# Reading the interface between a nanobody and an archaeal protein

Target, a C_GCAxxG_C_C family protein from unclassified Candidatus Bathyarchaeota (possibly one domain of it): MIDDKSIYVEEAIQHFKTGYNCAQSVLLTLQKFWDVEFPLEPKVVSTFGGGIGRRGSVCGALTGGVTAIGVKYGANKPVSAERELGYLLTLKFYNQFEEKCGGVTCRELIGYDLTNEKEFKRAKDADVFNEKCVNFIKNAVEILLDLNEKLK

Starting nanobody: QVQLVESGGGLVQAGGSLRLSCAASGRTDSIQYMGWFRQAPGKERDIVAAINNDGTFTYYADSVKGRFTISRDNAKNTVYLQMNSLKPEDTAVYYCNANLRRRGRRRPYHSWGQGTQVTVSS

The predicted pose of the binder on its target:
């Protein structure tokens, strides 16, 4: 089995550098990998940036990846049994992301309060999104591709 | 369903150049990426470079950045690898690869060319 994870990691980082946020970058990459389409992509996750509307909550790379799992493995009907694979993958993804990145919230991961105007400006001036967030995007894509590989 | 035909390998002295070509035929509308992998004796097959289907994204392994350039002619479904400043460690069999969409599957499928030998002498 060949290892082409680095292609998808680099494509996700390029999405981010083009101007998509972390959630959009992870989602676009994984939906291409899984060859799945759904309406309003990548618009539907655009508001997860900055830890959900810049509130500093759950990292966009994590929420974008959770959305990607839902698109590929989620339940489309109200019957709950079909959600179990999606829940299992999401829990594994969440836990591995937390372990590898050292946290799950944007505020704790980047060290800036994006609801504070001065702190947000300092984060932009320090280029923290390119310095730190590309690593969270990289980790999210790698974890998701590894979890997908382990499905048998 | 996708056939890949490679050309352009050979023997070249260090510092020299070669240009590889790979023409894709068959169900080419399913291609997401085309690119090149290489395998030196006793080594695993490693990614060298890749390009997406509209040419807007390229990937290069660190060992070839700045020396190799991947490009494509979309009208011919053909990708090229321009290899400049070749080194003896570039000696390998180079394989064209197409990464194919597989709707409903857990991962894309890979189609491979036959391989072409590149030998870089000191």
């Amino acid at each position: 089995m060949i290892d082409d994870k680095s292609i998808y990691v680099e494509e996700a980082i390029q999405h981010f550098k083009t101007g998509y946020n972390c959630a959009q970058s992870v989602l676009l990459t994984l939906q291409k990998f899984w060859d799945v389409e759904f309406p309003l992509e990548p618009k539907v996750v655009s508001t997860f940036g900055g830890g959900i509307g810049r509130r500093g909550s759950v990292c966009g790379a994590l929420t974008g990846g959770v959305t990607a799992i839902g698109v590929k493995y989620g339940a489309n009907k109200p019957v709950s049994a079909e959600r179990e694979l999606g829940y299992l993958l999401t829990l594994k993804f969440y836990n591995q992301f937390e372990e590898k990145c050292g946290g799950v919230t944007c505020r704790e991961l980047i060290g800036y309060d994006l609801t504070n105007e001065k702190e947000f400006k300092r984060a932009k001036d320090a280029d923290v999104f390119n310095e730190k967030c590309v690593n969270f995007i990289k980790n999210a894509v790698e974890i998701l591709l590894d979890l997908n590989e382990k499905l048998k | 369903q996708v056939q890949l035909v490679e050309s352009g390998g050979g023997l070249v002295q260090a510092g020299g150049s070669l240009r590889l070509s790979c023409a894709a035929s068959g169900r080419t509308d399913s291609i997401q990426y085309m690119g090149w992998f290489r395998q030196a004796p006793g080594k695993e097959r490693d990614i060298v470079a890749a390009i997406n289907n509209d040419g807007t994204f390229t990937y290069y392994a660190d060992s070839v950045k700045g020396r190799f350039t991947i490009s494509r002619d979309n009208a011919k479904n053909t990708v090229y690898l321009q290899m400049n400043s070749l080194k003896p460690e570039d000696t390998a069999v180079y394989y064209c690869n197409a990464n194919l969409r597989r709707r409903g599957r857990r991962r894309p499928y890979h189609s491979w060319g036959q391989g072409t030998q590149v030998t870089v002498s000191s």

The site is mostly helical, taking in target I7, Y8, E10, E11, Q14, K32 to W34, K72, N148, E149 and L151, along with loop residues such as I2, D4 and D35. Numbering is sequential along each chain, with no antibody scheme applied.

Every structure and outcome here is computed, and none has been measured. Each mutation is made in the nanobody and compared with the reference, the best design so far.

## Trial 1

Problem: What does F57->L do in CDR2?

Solution: It is predicted to be strongly deleterious. F57 lies against target E10, E11 and Q14, and with leucine no reliable pose emerges. A flat ring may cover these side chains in a way that leucine cannot.

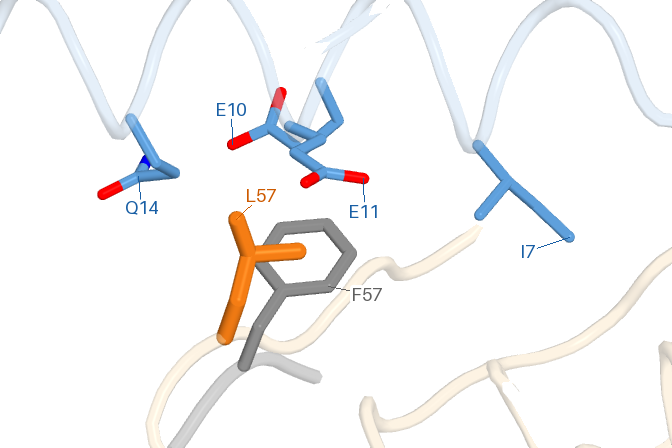
F57->L beside target I7, E10, E11 and Q14, with the old side chain gray, the new one orange and the target's residues blue. Only one of the repeated predictions is pictured each time, with dashes for its possible hydrogen bonds; a bond that most other predictions lack is treated as absent in the text.

## Trial 2

Problem: How does R106->P fare in CDR3?

Solution: The predicted effect is negative. R106 hydrogen-bonds through its backbone to target W34 and N148, and both rests on L151 and bonds to its backbone. Proline keeps only the N148 bond. Its rigid ring may constrain the loop, which could matter more than the lost contacts.

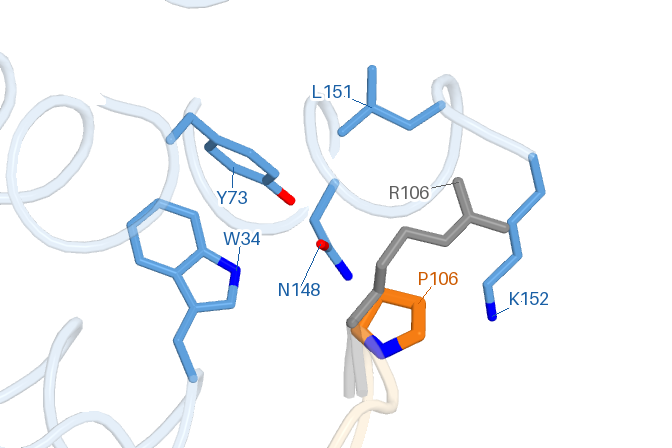
R106->P with target W34, Y73, N148, L151 and K152.

## Trial 3

Problem: What follows from R102->Y in CDR3?

Solution: The predicted effect is strongly negative. R102 only grazes target D35, yet the tyrosine variant has no trustworthy pose. So faint a contact does not explain the result.

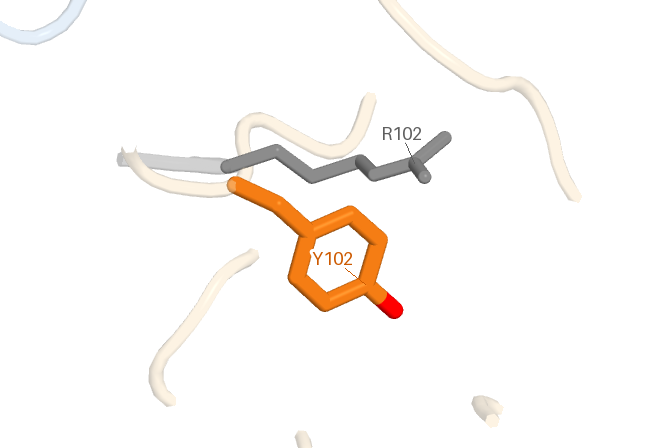
R102->Y, with no target residue close enough to draw.

## Trial 4

Problem: What is the effect of Y59->Q in CDR2?

Solution: It is predicted to be highly deleterious. Y59 hydrogen-bonds to target S6 and lies across S6, I7 and E10, while the variant cannot be placed with confidence. Glutamine can also form hydrogen bonds, so the ring's broad surface is probably what is missed.

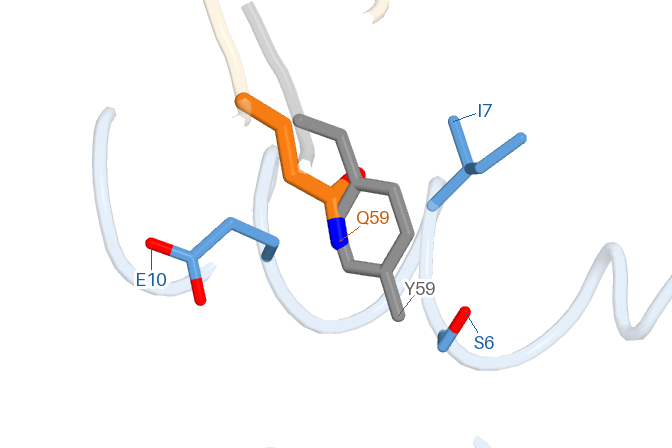
Y59->Q with target S6, I7 and E10.

## Trial 5

Problem: How does R106->W compare with the reference?

Solution: Its predicted effect is strongly negative. Arginine reaches target W34, N148 and L151, but tryptophan yields no dependable pose. As with proline, a stiff ring may be hard for this part of the loop to accommodate.

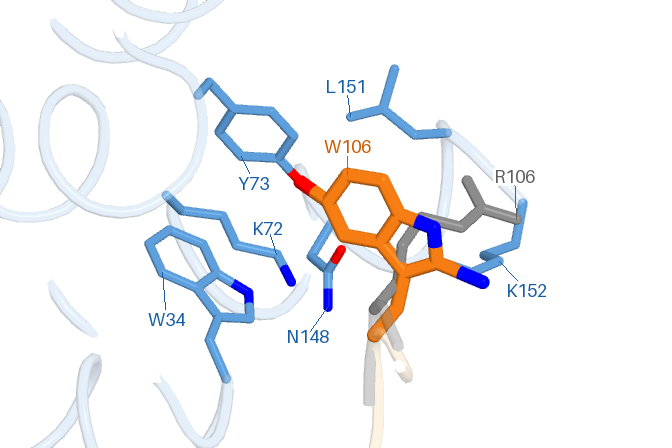
R106->W with target W34, K72, Y73, N148, L151 and K152.

## Trial 6

Problem: What does N99->I do in CDR3?

Solution: It is predicted to be beneficial, and the variant becomes the reference. N99's hydrogen bond to target Y8 gives way to light contact with D4, I7 and Y8. Elsewhere, nanobody Q32 now bonds to Y8, Y33 adds packing against target E11, and R107 forms a salt bridge with target D4, while Y59 loses its bond to target S6.

Isoleucine may suit the nonpolar surroundings of I7 and Y8, but it touches so little that the gain could come from its neighbours resettling.

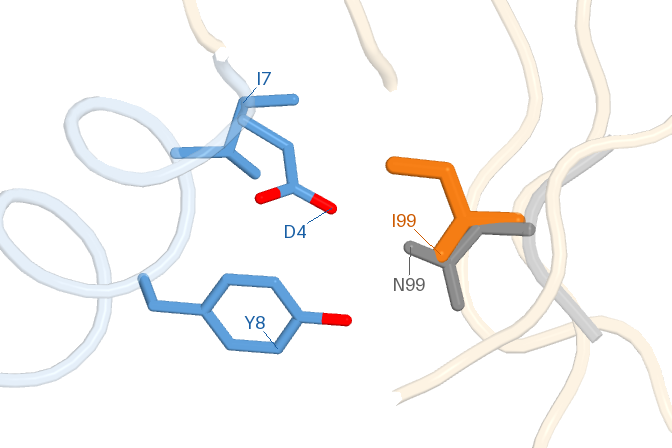
N99->I with target D4, I7 and Y8.

## Trial 7

Problem: What happens with R102->L?

Solution: The predicted effect is neutral. Arginine brushes target W34 and D35, whereas leucine settles against F33 and W34. Meanwhile, nanobody R105 loses its backbone bond to target K72, and R107 loses its D4 salt bridge and F33 contact. The new hydrophobic packing may offset those losses.

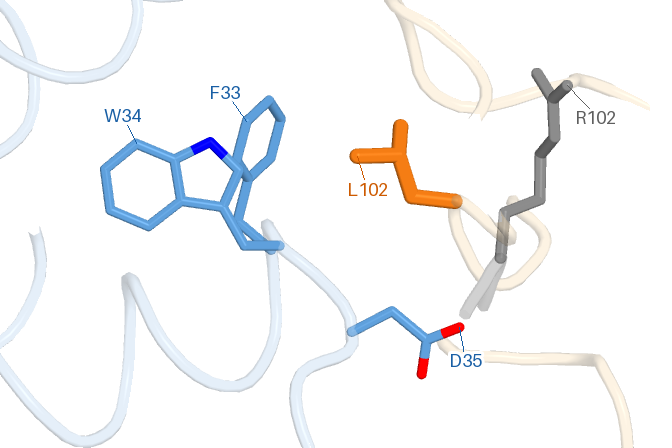
R102->L with target F33, W34 and D35.

## Trial 8

Problem: How does the design respond to R106->G?

Solution: The mutation is predicted to be neutral. The contacts with target N148 and L151 disappear, as does the bond to W34, leaving glycine just brushing F33 and W34. Those interactions therefore look dispensable in this reference, which fits the idea that proline and tryptophan disturb the loop.

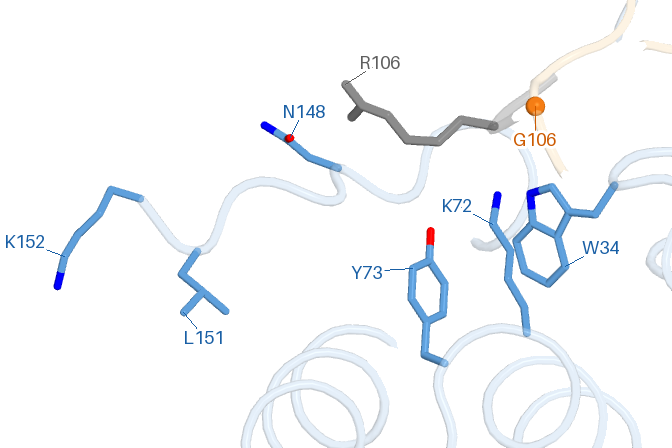
R106->G with target W34, K72, Y73, N148, L151 and K152.

## Trial 9

Problem: What comes of R101->T in CDR3?

Solution: The predicted effect is negligible. Both residues rest against target D35, so arginine's positive charge appears to add little despite its acidic neighbour.

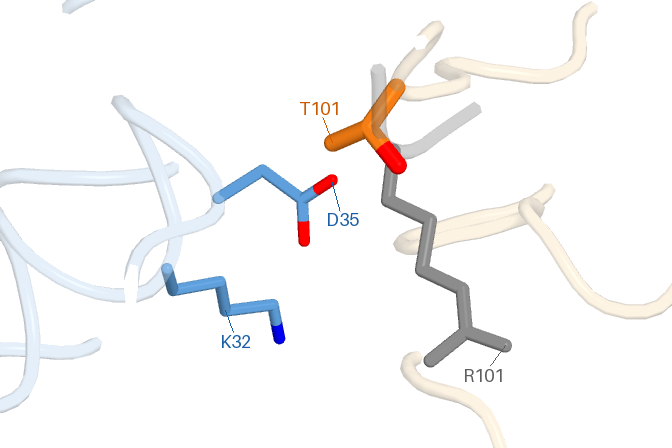
R101->T with target K32 and D35.

## Trial 10

Problem: How does Y33->T fare in CDR1?

Solution: It is predicted to be strongly deleterious. Y33 contacts target I7, Y8, E11 and K32 and hydrogen-bonds to E11. With threonine, the pose becomes uncertain. Threonine retains a hydroxyl but is probably too short to reach E11 or fill the ring's space.

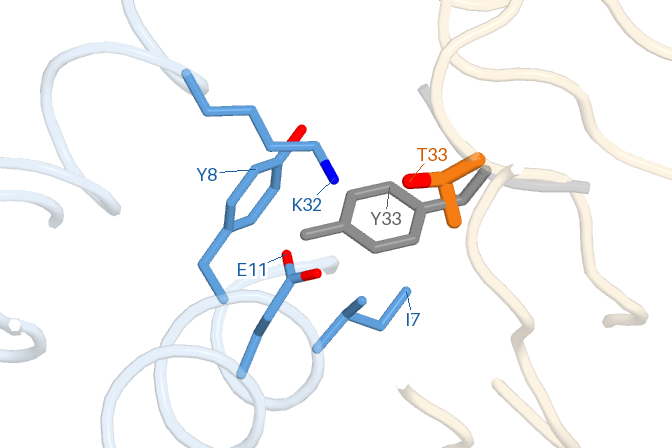
Y33->T laid onto the reference's pose, with target I7, Y8, E11 and K32.

## Trial 11

Problem: What does R106->K do?

Solution: It is predicted to be neutral. Lysine keeps the charge but loses arginine's bonds to target W34, N148 and L151, only skimming F33 and W34. Since glycine fares similarly, flexibility seems more relevant here than charge.

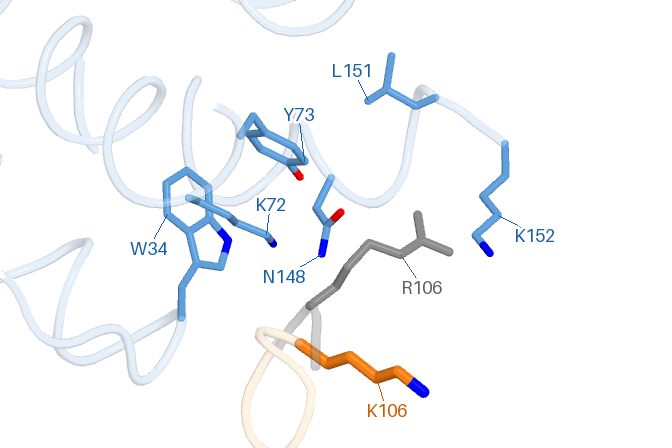
R106->K with target W34, K72, Y73, N148, L151 and K152.

## Trial 12

Problem: What is the effect of G104->Y in CDR3?

Solution: The prediction is neutral. Glycine and tyrosine alike make only marginal contact with target K72, so the added ring apparently finds nothing to grip.

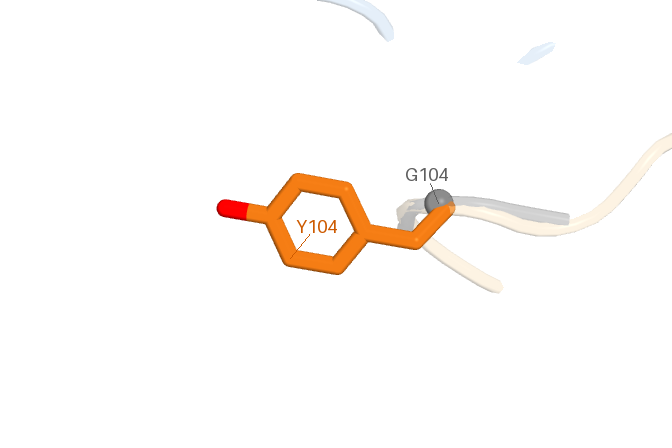
G104->Y, with no target residue near enough to show.

## Trial 13

Problem: How does F57->N compare with the reference?

Solution: The predicted effect is negative. Asparagine still touches target Q14 but leaves E10 and E11. Nanobody Y33 also stops packing on target Y8 and E11, and T56 loses its backbone bond to Q14. This suggests that the phenylalanine ring helps seat its neighbours.

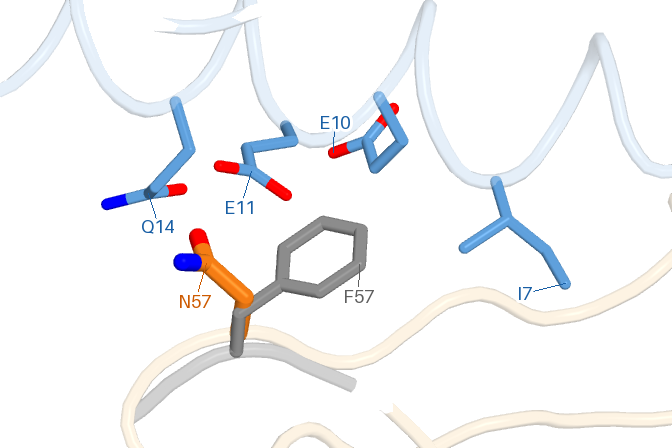
F57->N with target I7, E10, E11 and Q14.

## Trial 14

Problem: What follows from R101->G?

Solution: The predicted effect is positive, and this variant, which also carries N99->I, becomes the reference. Arginine rests on target D35, while glycine hardly meets it, so the contacts do not explain the gain. Threonine is neutral here, which points tentatively to glycine's backbone freedom or minimal size rather than the loss of charge.

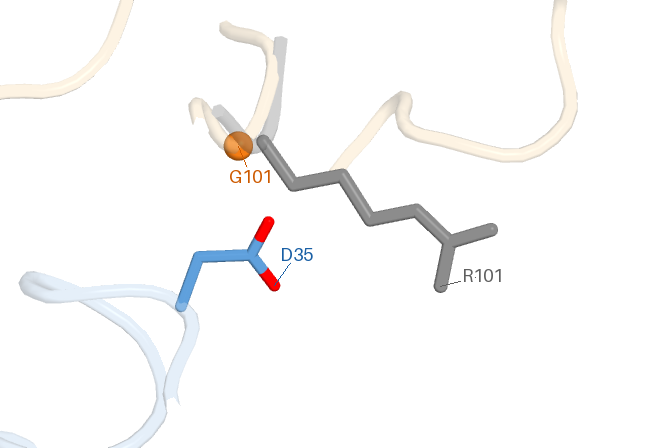
R101->G with target D35.

## Trial 15

Problem: What happens with R105->G in CDR3?

Solution: It is predicted to be neutral. The hydrogen bond to target K72 comes from the nanobody's backbone, so glycine can keep it. Nanobody R103 gains a salt bridge with target E37, with no net predicted benefit.

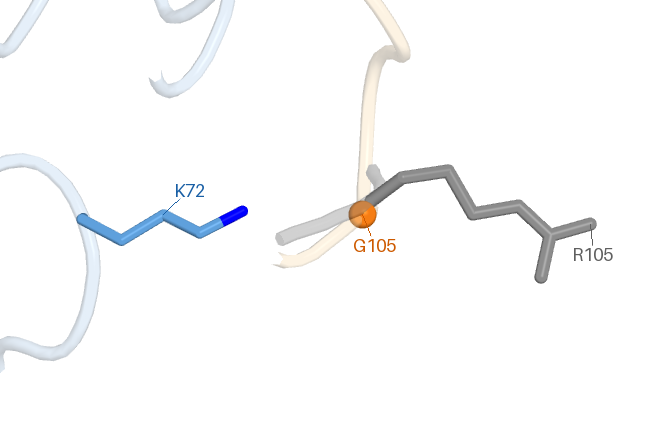
R105->G with target K72.

## Trial 16

Problem: What does F57->T do?

Solution: It is predicted to be strongly deleterious. Threonine touches target E10 and E11 but no longer Q14, and the pose shifts. Nanobody N52 loses its bond to E11, T56 its backbone bond to Q14, and Y59 its contact with E10. All three smaller replacements do worse than phenylalanine, suggesting that the ring steadies CDR2 on the helix.

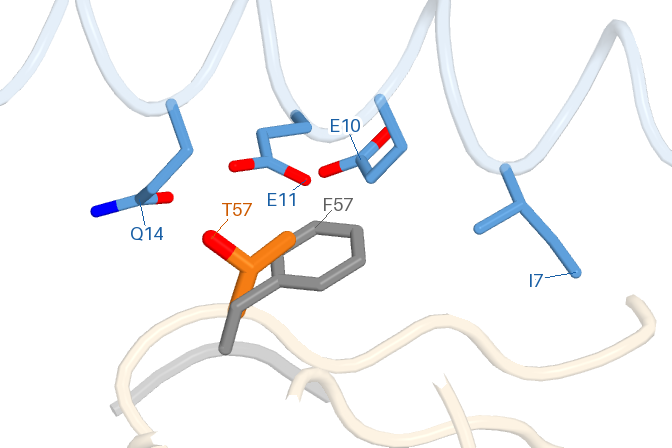
F57->T with target I7, E10, E11 and Q14.

## Trial 17

Problem: How does R102->L fare now that position 101 is glycine?

Solution: Its predicted effect is again neutral. In this reference, R102 makes a backbone hydrogen bond to target D35, which leucine exchanges for faint contact with W34 and D35. Neither that bond nor the charge seems essential.

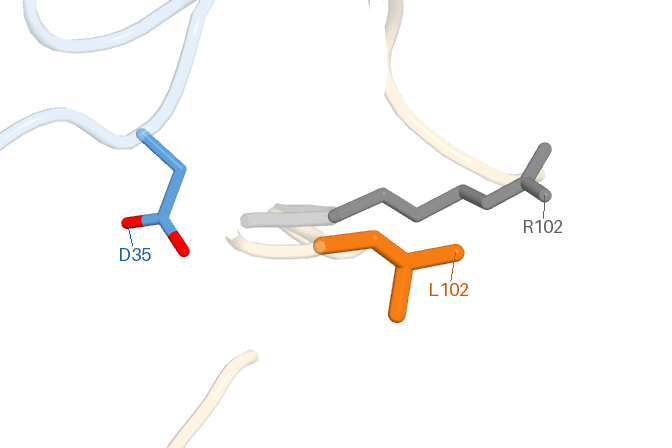
R102->L with target D35.

## What the target wants

The best design carries N99->I + R101->G: QVQLVESGGGLVQAGGSLRLSCAASGRTDSIQYMGWFRQAPGKERDIVAAINNDGTFTYYADSVKGRFTISRDNAKNTVYLQMNSLKPEDTAVYYCNAILGRRGRRRPYHSWGQGTQVTVSS

It is predicted to be a large improvement on the start, though confidence in its modelled interface is only moderate.

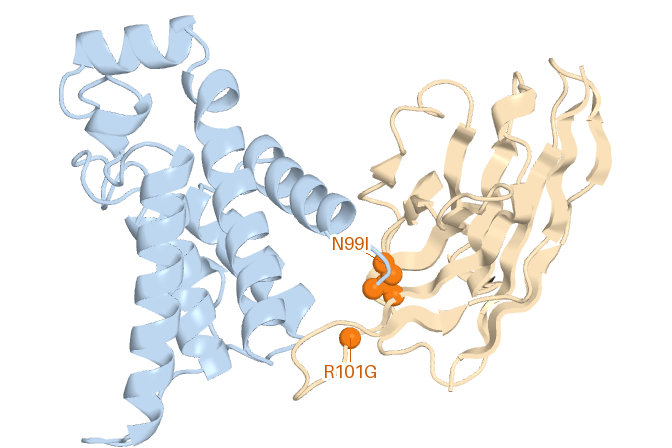
The final complex, with the target pale blue, the nanobody pale orange and the side chains that differ from the start as orange spheres.

The predictions favor keeping three aromatic nanobody residues against the target's first helix: Y33 on I7, Y8 and E11, F57 on E10, E11 and Q14, and Y59 on S6, I7 and E10. Every smaller, nonaromatic replacement tried there is predicted to be deleterious.

In CDR3, they favor isoleucine over asparagine at 99 and glycine over arginine or threonine at 101. Much of this loop binds through its backbone in the model, and the arginines at 102, 105 and 106 can each be replaced. Flexible residues suit 106, while proline and tryptophan there, and tyrosine at 102, are best avoided.

The model also places nanobody F37, R45, H110 and W112 on target I2, and has R107 forming salt bridges with target D4 and E149. These positions are never mutated, so their importance remains untested.